The target is a VapC family toxin from an Acidobacteriota bacterium, part of a type II toxin-antitoxin system.

Target sequence: MRILLDTHVLIWYLEGNQGLSRTNRQKIVDPDNEIFFSLAGFWEIAIKAGTNKLKISRSLSEILQQLSAQSIQVLNIQPGHILQLATLPFHHRDPFDRMMIAQAQVEFLPVLTHDSAFADYGIKLI

Starting binder, a minibinder of 66 residues: QEEEDEEDEEELELLSEEELEAIEAFRELFRANPGFRDGFRLFFEAFAGEISATQRAFYRWALRGA

In silico complex, binder last:
């Protein structure tokens, strides 16, 4: 199964946060699943660290190393994703989430998220 | 435009050590994956008007460093 993680799920996974259920954690570690994380999500992480003026428990460099070590693939942004983004209704205002939604629509990726607003765009949620 | 340039200089002076480290991480990512620079630029350009001046300055610095 191909799965796109939203930013909160990724952070919970890397930090061992109990907000991520055991069932969903098992899906991420399952070697038969292909796990993706959007390039846009790195921008979101950097902003959360900047607005907090404290780092999360890891630096962005450490996060990048962990993604590689755990075979989590970075999903690049392409012109087709930008074109799709321009068509999205304003059910959701967060630019990072909107980019991830557009990518999920174009790439036909189910999204692992706790944000129910993603469902308003007709993508499959896990 | 001159107003945009002045805004960038002011916001760059506010960057924390953590933000500067994050810029370097993006530069390393782009060095190892050149296509990600183009993807990141596309995203930044799509949302530049919807983000704060500090966020714009941060991303311009990340995009300039190669």
């Amino acid at each position: 199964m191909r799965i796109l993680l939203d930013t909160h799920v990724l952070i919970w996974y890397l930090e061992g946060n109990q907000g991520l259920s055991r069932t969903n954690r098992q899906k991420i570690v399952d070697p038969d699943n292909e796990i993706f994380f959007s390039l846009a999500g790195f921008w979101e992480i950097a902003i959360k660290a900047g607005t907090n003026k404290l780092k999360i428990s890891r630096s962005l460099s450490e996060i990048l190393q962990q993604l590689s070590a755990q075979s989590i693939q970075v999903l690049n942004i392409q012109p087709g994703h930008i074109l799709q983004l321009a068509t999205l209704p304003f059910h959701h205002r967060d630019p990072f989430d909107r980019m991830m939604i557009a990518q999920a629509q174009v790439e036909f990726l189910p999204v692992l998220t706790h944000d129910s607003a993603f469902a308003d765009y007709g993508i499959k949620l896990i | 435009q001159e107003e945009e340039d002045e805004e960038d200089e002011e916001e760059l002076e506010l960057l924390s050590e953590e933000e500067l480290e994050a810029i370097e991480a993006f530069r390393e990512l782009f060095r190892a994956n050149p296509g990600f620079r183009d993807g990141f630029r596309l995203f930044f350009e799509a949302f530049a008007g919807e983000i704060s001046a500090t966020q714009r300055a941060f991303y311009r610095w990340a995009l300039r460093g190669a």

The site is a largely helical, hydrophobic surface that includes the target's Leu39, Phe42, Trp43 and Leu60 and the stretch from Val74 to Ile82. The binder meets it mainly with its second, third and fourth helices. All structures and binding outcomes here come from computer prediction, and none has been measured. Each mutant is made from the best design so far and compared with it.

The binder's Leu42, in helix 3, rests against the target's Ile77, Gln78, Pro79 and Ile82. Is L42E worth making? Probably not, as binding is predicted to fall, and the starting design stays. The mutant finds no reliable position on the target. A likely reason is that glutamate must give up water to enter this mostly nonpolar patch, which offers no positive charge in return.

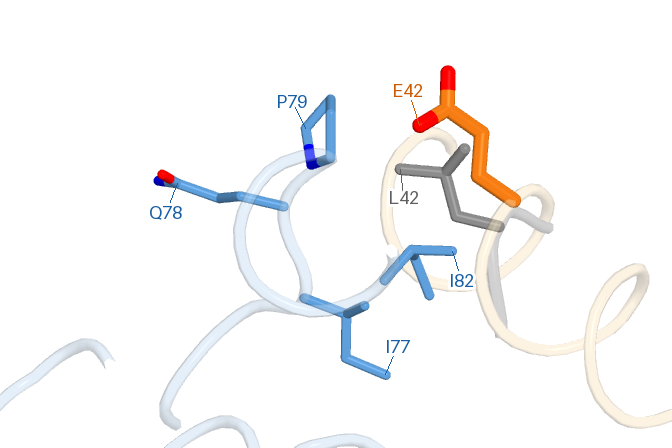
L42E laid onto the earlier pose beside the target's Ile77, Gln78, Pro79 and Ile82, with the old side chain gray, the new one orange and target residues blue. Here and below, any dashes link polar atoms that lie close in one sampled model; a bond that most other predictions lack is treated as absent in the text.

In the binder, Glu19 of helix 2 has no steady contact, Gly39 of helix 3 grazes the target's Leu39, Asn76 and Ile77, and Gln55 of helix 4 lies on its Ile47. Does E19H/G39F/Q55W make the binder less sticky? Yes, by prediction it does, and the mutations are dropped. No dependable pose emerges. Phenylalanine may be too large for the space a glycine occupies, but the bulky tryptophan or the histidine could also be responsible.

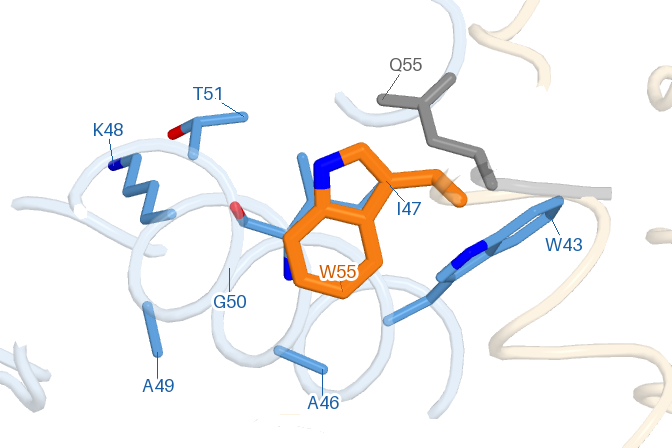
Q55W laid onto the earlier pose, near the target's Trp43, Ala46 and Ile47.

The binder's Phe36, in helix 3, covers the target's Leu39, Val74 and Asn76. Its loop residue Ile51 touches the target's Trp43, and Gln55 still lies on Ile47. Does F36A/I51M/Q55E favour or disfavour binding? It favours binding in the model and becomes the best design so far. Ala36 keeps only the target's Leu39, Met51 stays on Trp43, and Glu55 just brushes Ile47. Elsewhere, the binder's Leu29, Phe40 and Phe58 gain contact with the target's Phe42, Leu39 and Ile47, respectively. Removing a ring may let the helices settle differently, though no single mutation can take the credit.

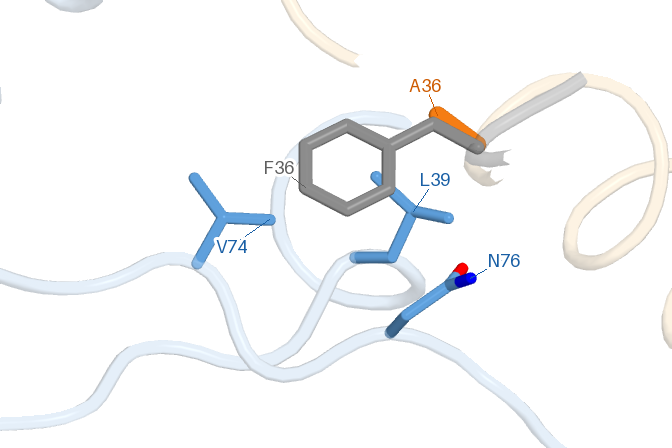
F36A with the target's Leu39, Val74 and Asn76.

Now the binder's Ala36 touches the target's Leu39, while its Phe43, also in helix 3, sits among the target's Ala40, Trp43, Ile77, Pro95, Phe96 and Met99. Would A36E/F43L be preferred for engaging the target? No, the best design so far is expected to bind far better. The mutant cannot be placed with confidence. Leucine may underfill the hydrophobic pocket, and glutamate brings a charge to a greasy surface, so either could do harm.

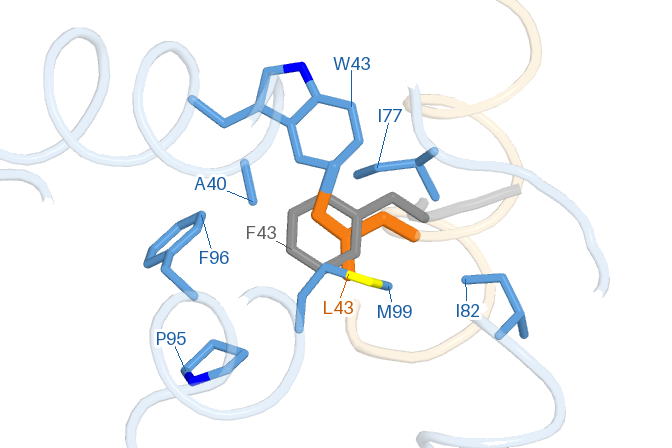
F43L among the target's Ala40, Trp43, Ile77, Pro95, Phe96 and Met99.

The binder's Leu29, in helix 2, meets the target's Leu39, Phe42 and Leu64, and its Tyr59, in helix 4, leans on Trp43. Is L29Y/Y59F a gain, a loss or neutral? It is a predicted gain, and both mutations are carried forward. Tyr29 lies against the target's Leu39 and Val74 and hydrogen bonds to Asn76, although the binder's Gly35 loses its backbone bond to that residue. Phe59 stays on the target's Trp43. Tyrosine's nonpolar ring and polar tip plausibly suit this mixed surface, but removing the hydroxyl at position 59 may also help.

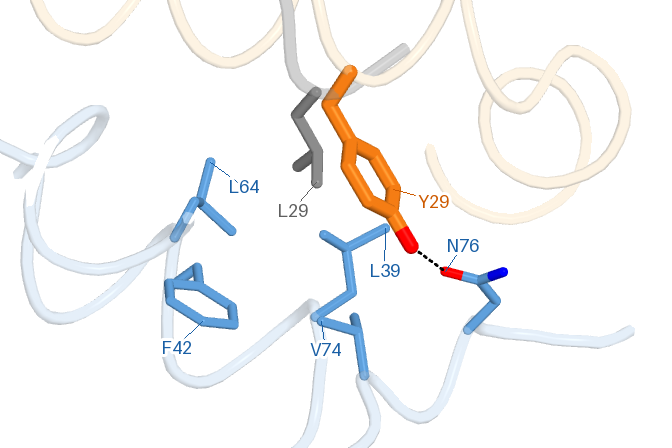
L29Y with the target's Leu39, Phe42, Leu64, Val74 and Asn76.

The binder's Ser16, in a loop, and Ala46, in helix 3, only skim the target's Gly50 and Ile82, respectively, while Phe59 rests on its Trp43. Is S16E/A46M/F59W worse at binding? Yes, it is modelled as worse and is set aside. Glu16 has no steady partner, Met46 reaches the target's Leu85, and Trp59 remains on Trp43. Some neighbours gain contacts, but the binder's Phe26 loses the target's Leu39 and Trp43, and its Glu50 loses a salt bridge to Arg98. Larger side chains may improve packing in one place while disturbing it in another.

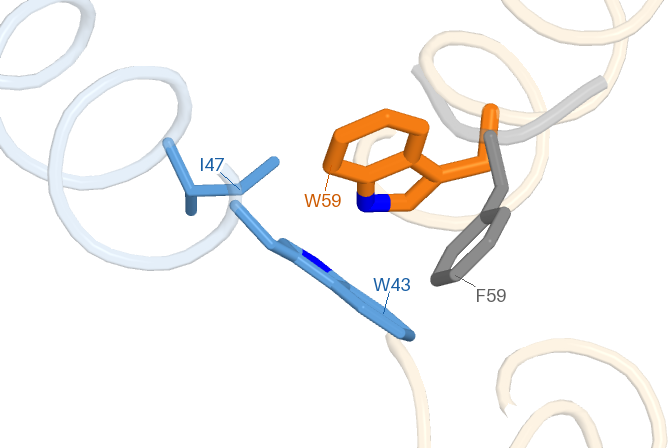
F59W beside the target's Trp43 and Ile47.

The binder's Tyr29 touches the target's Leu39 and Val74 and bonds to Asn76, and its Glu55 now lies on Trp43 and Ile47. Would Y29I/E55Q be worthwhile? Probably not, because a large drop in binding is predicted, and neither mutation is kept. No trustworthy pose is found. Isoleucine lacks tyrosine's reach and branches close to the backbone, which may fit poorly here, though the loss of charge at position 55 could contribute.

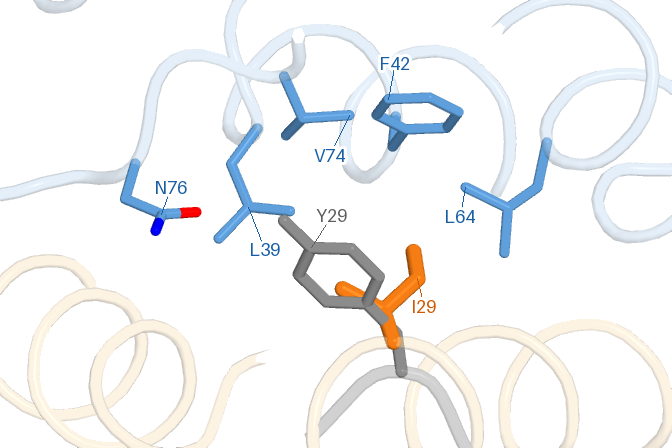
Y29I with the target's Leu39, Phe42, Leu64, Val74 and Asn76.

The binder's Glu50, at the end of helix 3, forms a salt bridge with the target's Arg98. Does E50D leave the binder less sticky? No, it is predicted to be about equally sticky, so Glu50 stays. The shorter aspartate has no steady contact, and the binder's Phe43 loses touch with the target's Pro95. The bridge apparently adds little, perhaps because water solvates both charges well.

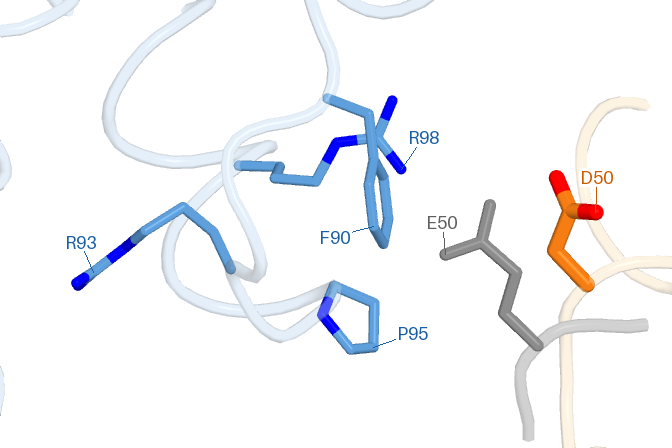
E50D near the target's Phe90, Arg93, Pro95 and Arg98.

In helix 3, the binder's Phe40 lies on the target's Leu39 and Trp43, and Ala46 grazes its Ile82. Does F40E/A46G help or hinder binding? It does neither in the model, and the best design so far is unchanged. Glu40 touches the target's Leu39, Trp43 and Ile77 and hydrogen bonds to Trp43, while Gly46 makes no steady contact. Packing around the target's Trp43 and Phe96 also rearranges. The new bond may offset the lost ring, suggesting that a charged residue can be tolerated where it finds a polar partner.

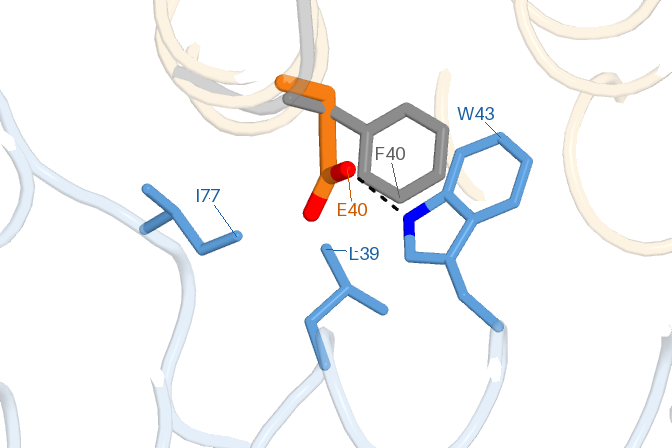
F40E with the target's Leu39, Trp43 and Ile77.

In helix 2, the binder's Ala25 sits against the target's Leu60 and Ser61, and Tyr29 still spans its Leu39, Val74 and Asn76. Would A25L/Y29F be the better choice? No, the best design so far binds far better by prediction. The mutant has no reliable placement. Leucine may crowd a spot that fits alanine, and phenylalanine cannot make tyrosine's hydrogen bond, but these effects cannot be separated.

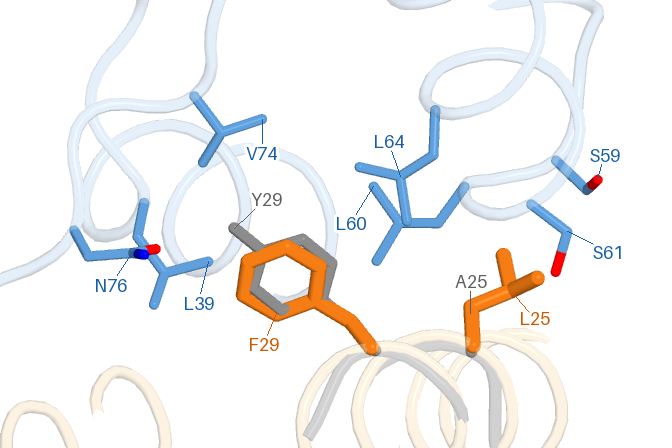
A25L and Y29F laid onto the earlier pose, near the target's Leu39, Leu60, Ser61, Val74 and Asn76.

Along helix 3, the binder's Ala36 now touches the target's Asn76, Phe43 contacts Trp43, Ile77, Leu85, Pro95 and Met99, and Phe47 rests on Leu85. Should A36V/F43M/F47Y count as gain, loss or neutral? It is a large predicted loss and is discarded. The model yields no convincing complex. Flexible methionine may fill the pocket less well than a flat ring, although valine's poor fit in helices or the added hydroxyl could also matter.

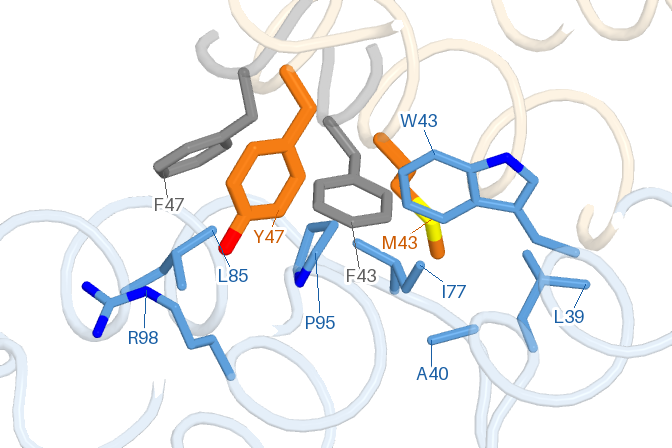
F43M and F47Y with the target's Trp43, Ile77, Leu85, Pro95 and Arg98.

The binder's Phe26, in helix 2, presses on the target's Leu39, Phe42, Trp43 and Leu60. Does F26L bind worse? No, it is predicted to bind far better and becomes the best design so far. Leu26 keeps just the target's Phe42 and Leu60. The binder's Tyr29 moves onto Phe42, giving up Leu39, Val74 and its bond to Asn76, so that bond is evidently dispensable here. The binder's Gly35 regains its backbone bond to Asn76, and its Leu42 gains contact with Ile77. This mutation acts alone, and the likely lesson is that a smaller hydrophobic side chain lets the helices seat better.

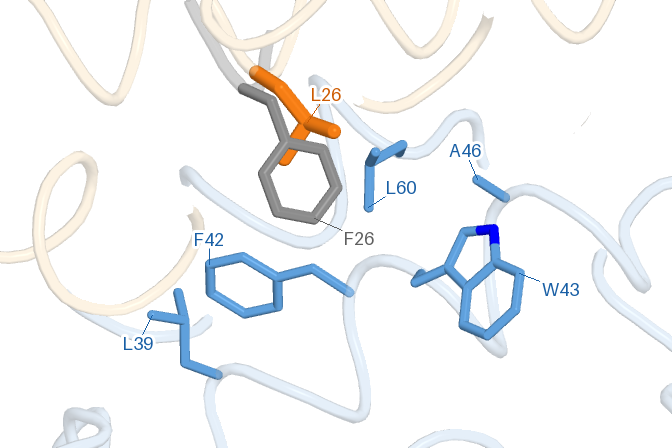
F26L with the target's Leu39, Phe42, Trp43, Ala46 and Leu60.

The binder's Glu28, in helix 2, has no steady contact, while Ala36 touches the target's Leu39 and Glu55 its Trp43. Is E28R/A36Y/E55D worth a try? Probably, yes. Stronger binding is predicted, and all three are carried forward. Arg28 brushes the target's Ser61, Asp55 stays on Trp43, and the binder's Ala25 loses Leu60. Tyr36 covers the target's Leu39, Val74 and Asn76 and hydrogen bonds to the backbone of Val74. It thus fills the surface Tyr29 has vacated, an appealing explanation, though its effect is not isolated.

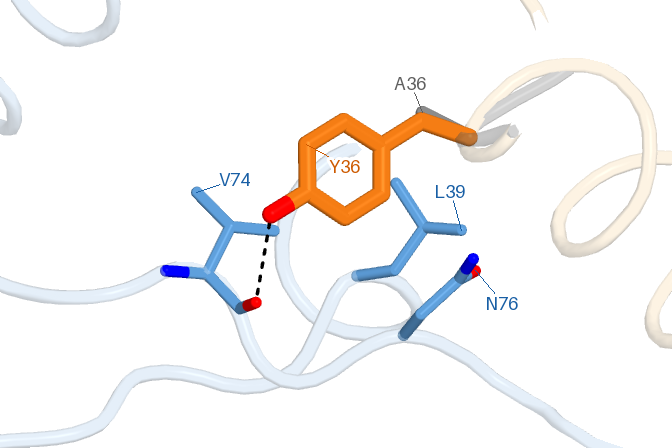
A36Y with the target's Leu39, Val74 and Asn76.

The binder's Asp8, in helix 1, has no steady contact, and Gly35, in helix 3, bonds through its backbone to the target's Asn76. Is the binder less sticky with D8E/G35E? No, it is expected to hold about equally well, and the mutations are not adopted. Glu8 remains without a partner, and Glu35 keeps the same bond, presumably because a backbone interaction depends little on the side chain.

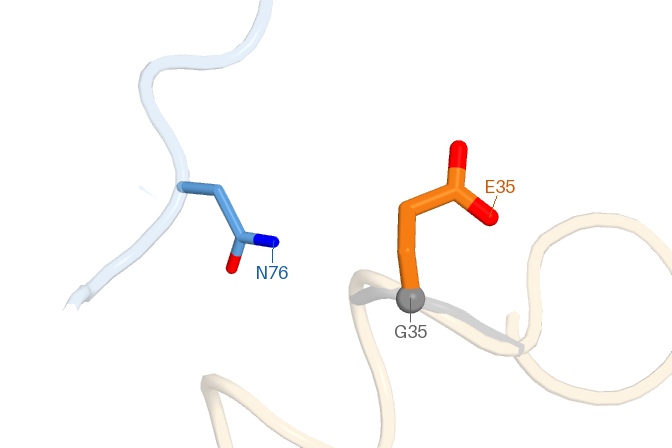
G35E beside the target's Asn76.

The binder's Phe43 sits among the target's Ala40, Trp43, Ile77, Pro95, Phe96 and Met99, and its Glu50 pairs with Arg98. Does F43W/E50Y work for or against binding? It works strongly against it in the prediction and is rejected. The new tryptophan keeps the target's Ala40, Trp43, Ile77 and Met99 but loses Pro95 and Phe96, and Tyr50 has no steady contact. The binder's Leu42 and Phe47 also lose Ile77 and Arg98, respectively. Since losing the salt bridge cost little earlier, an oversized ring in the pocket is the likelier cause, though tyrosine may add to it.

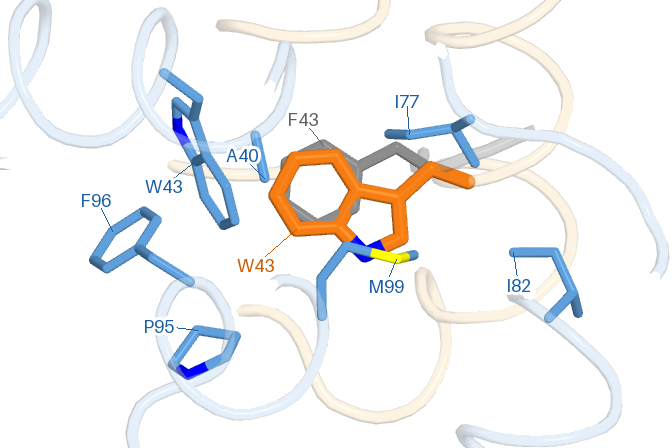
F43W among the target's Ala40, Trp43, Ile77, Pro95, Phe96 and Met99.

The binder's Leu26 lies on the target's Phe42 and Leu60, Glu50 pairs with its Arg98, and Asp55 touches its Trp43. Would L26R/E50H/D55N engage the target better? No, the best design so far is predicted to bind far more strongly. The mutant settles into no dependable pose. Arginine's charge against a hydrophobic patch is the main suspect, but the other mutations may share the blame.

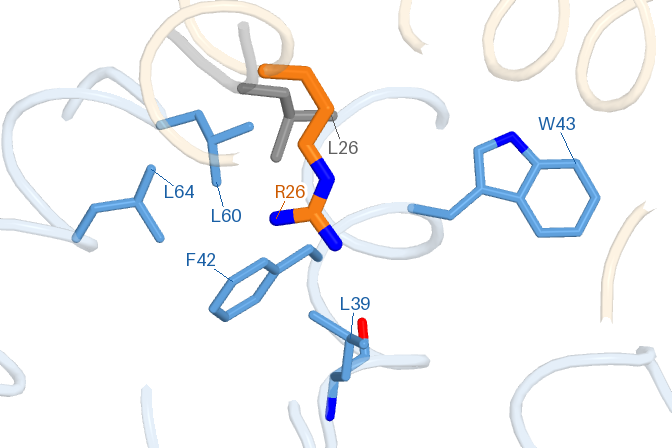
L26R laid onto the earlier pose, near the target's Leu39, Phe42, Trp43, Leu60 and Leu64.

The best design overall is the one that gained E28R/A36Y/E55D. It differs from the start by F26L/E28R/L29Y/F36Y/I51M/Q55D/Y59F, has a confidently modelled interface, and is predicted to bind far better.

Final sequence: QEEEDEEDEEELELLSEEELEAIEALRRYFRANPGYRDGFRLFFEAFAGEMSATDRAFFRWALRGA

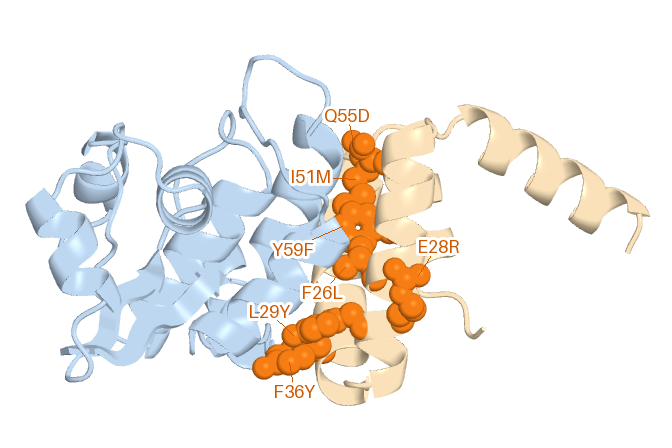
The whole final complex, with the target pale blue, the binder pale orange and side chains that differ from the start shown as orange spheres.

For this target, the predictions favour hydrophobic side chains of well-matched size. On helix 3, they favour leucine at binder position 42, against the target's Ile77 to Ile82, and phenylalanine at 43, in the pocket by Trp43, Phe96 and Met99. Every mutant replacing that phenylalanine fares far worse, though each carries other mutations too. On helix 2, the clearest preference is for leucine over phenylalanine at 26, facing the target's Phe42 and Leu60. The best design also has a small residue at 25, tyrosine at 29 on the target's Phe42 and Leu64, and tyrosine at 36 bonding to the backbone of Val74. Its Phe40, Met51, Asp55, Phe58 and Phe59 surround the target's Trp43.

Binder positions 35 and 40 appear to tolerate glutamate, and the salt bridge from position 50 seems optional. The predictions argue against glutamate at 42 and, less directly, against a charge at 26, extra bulk at 25 or 39, and resizing the ring at 43.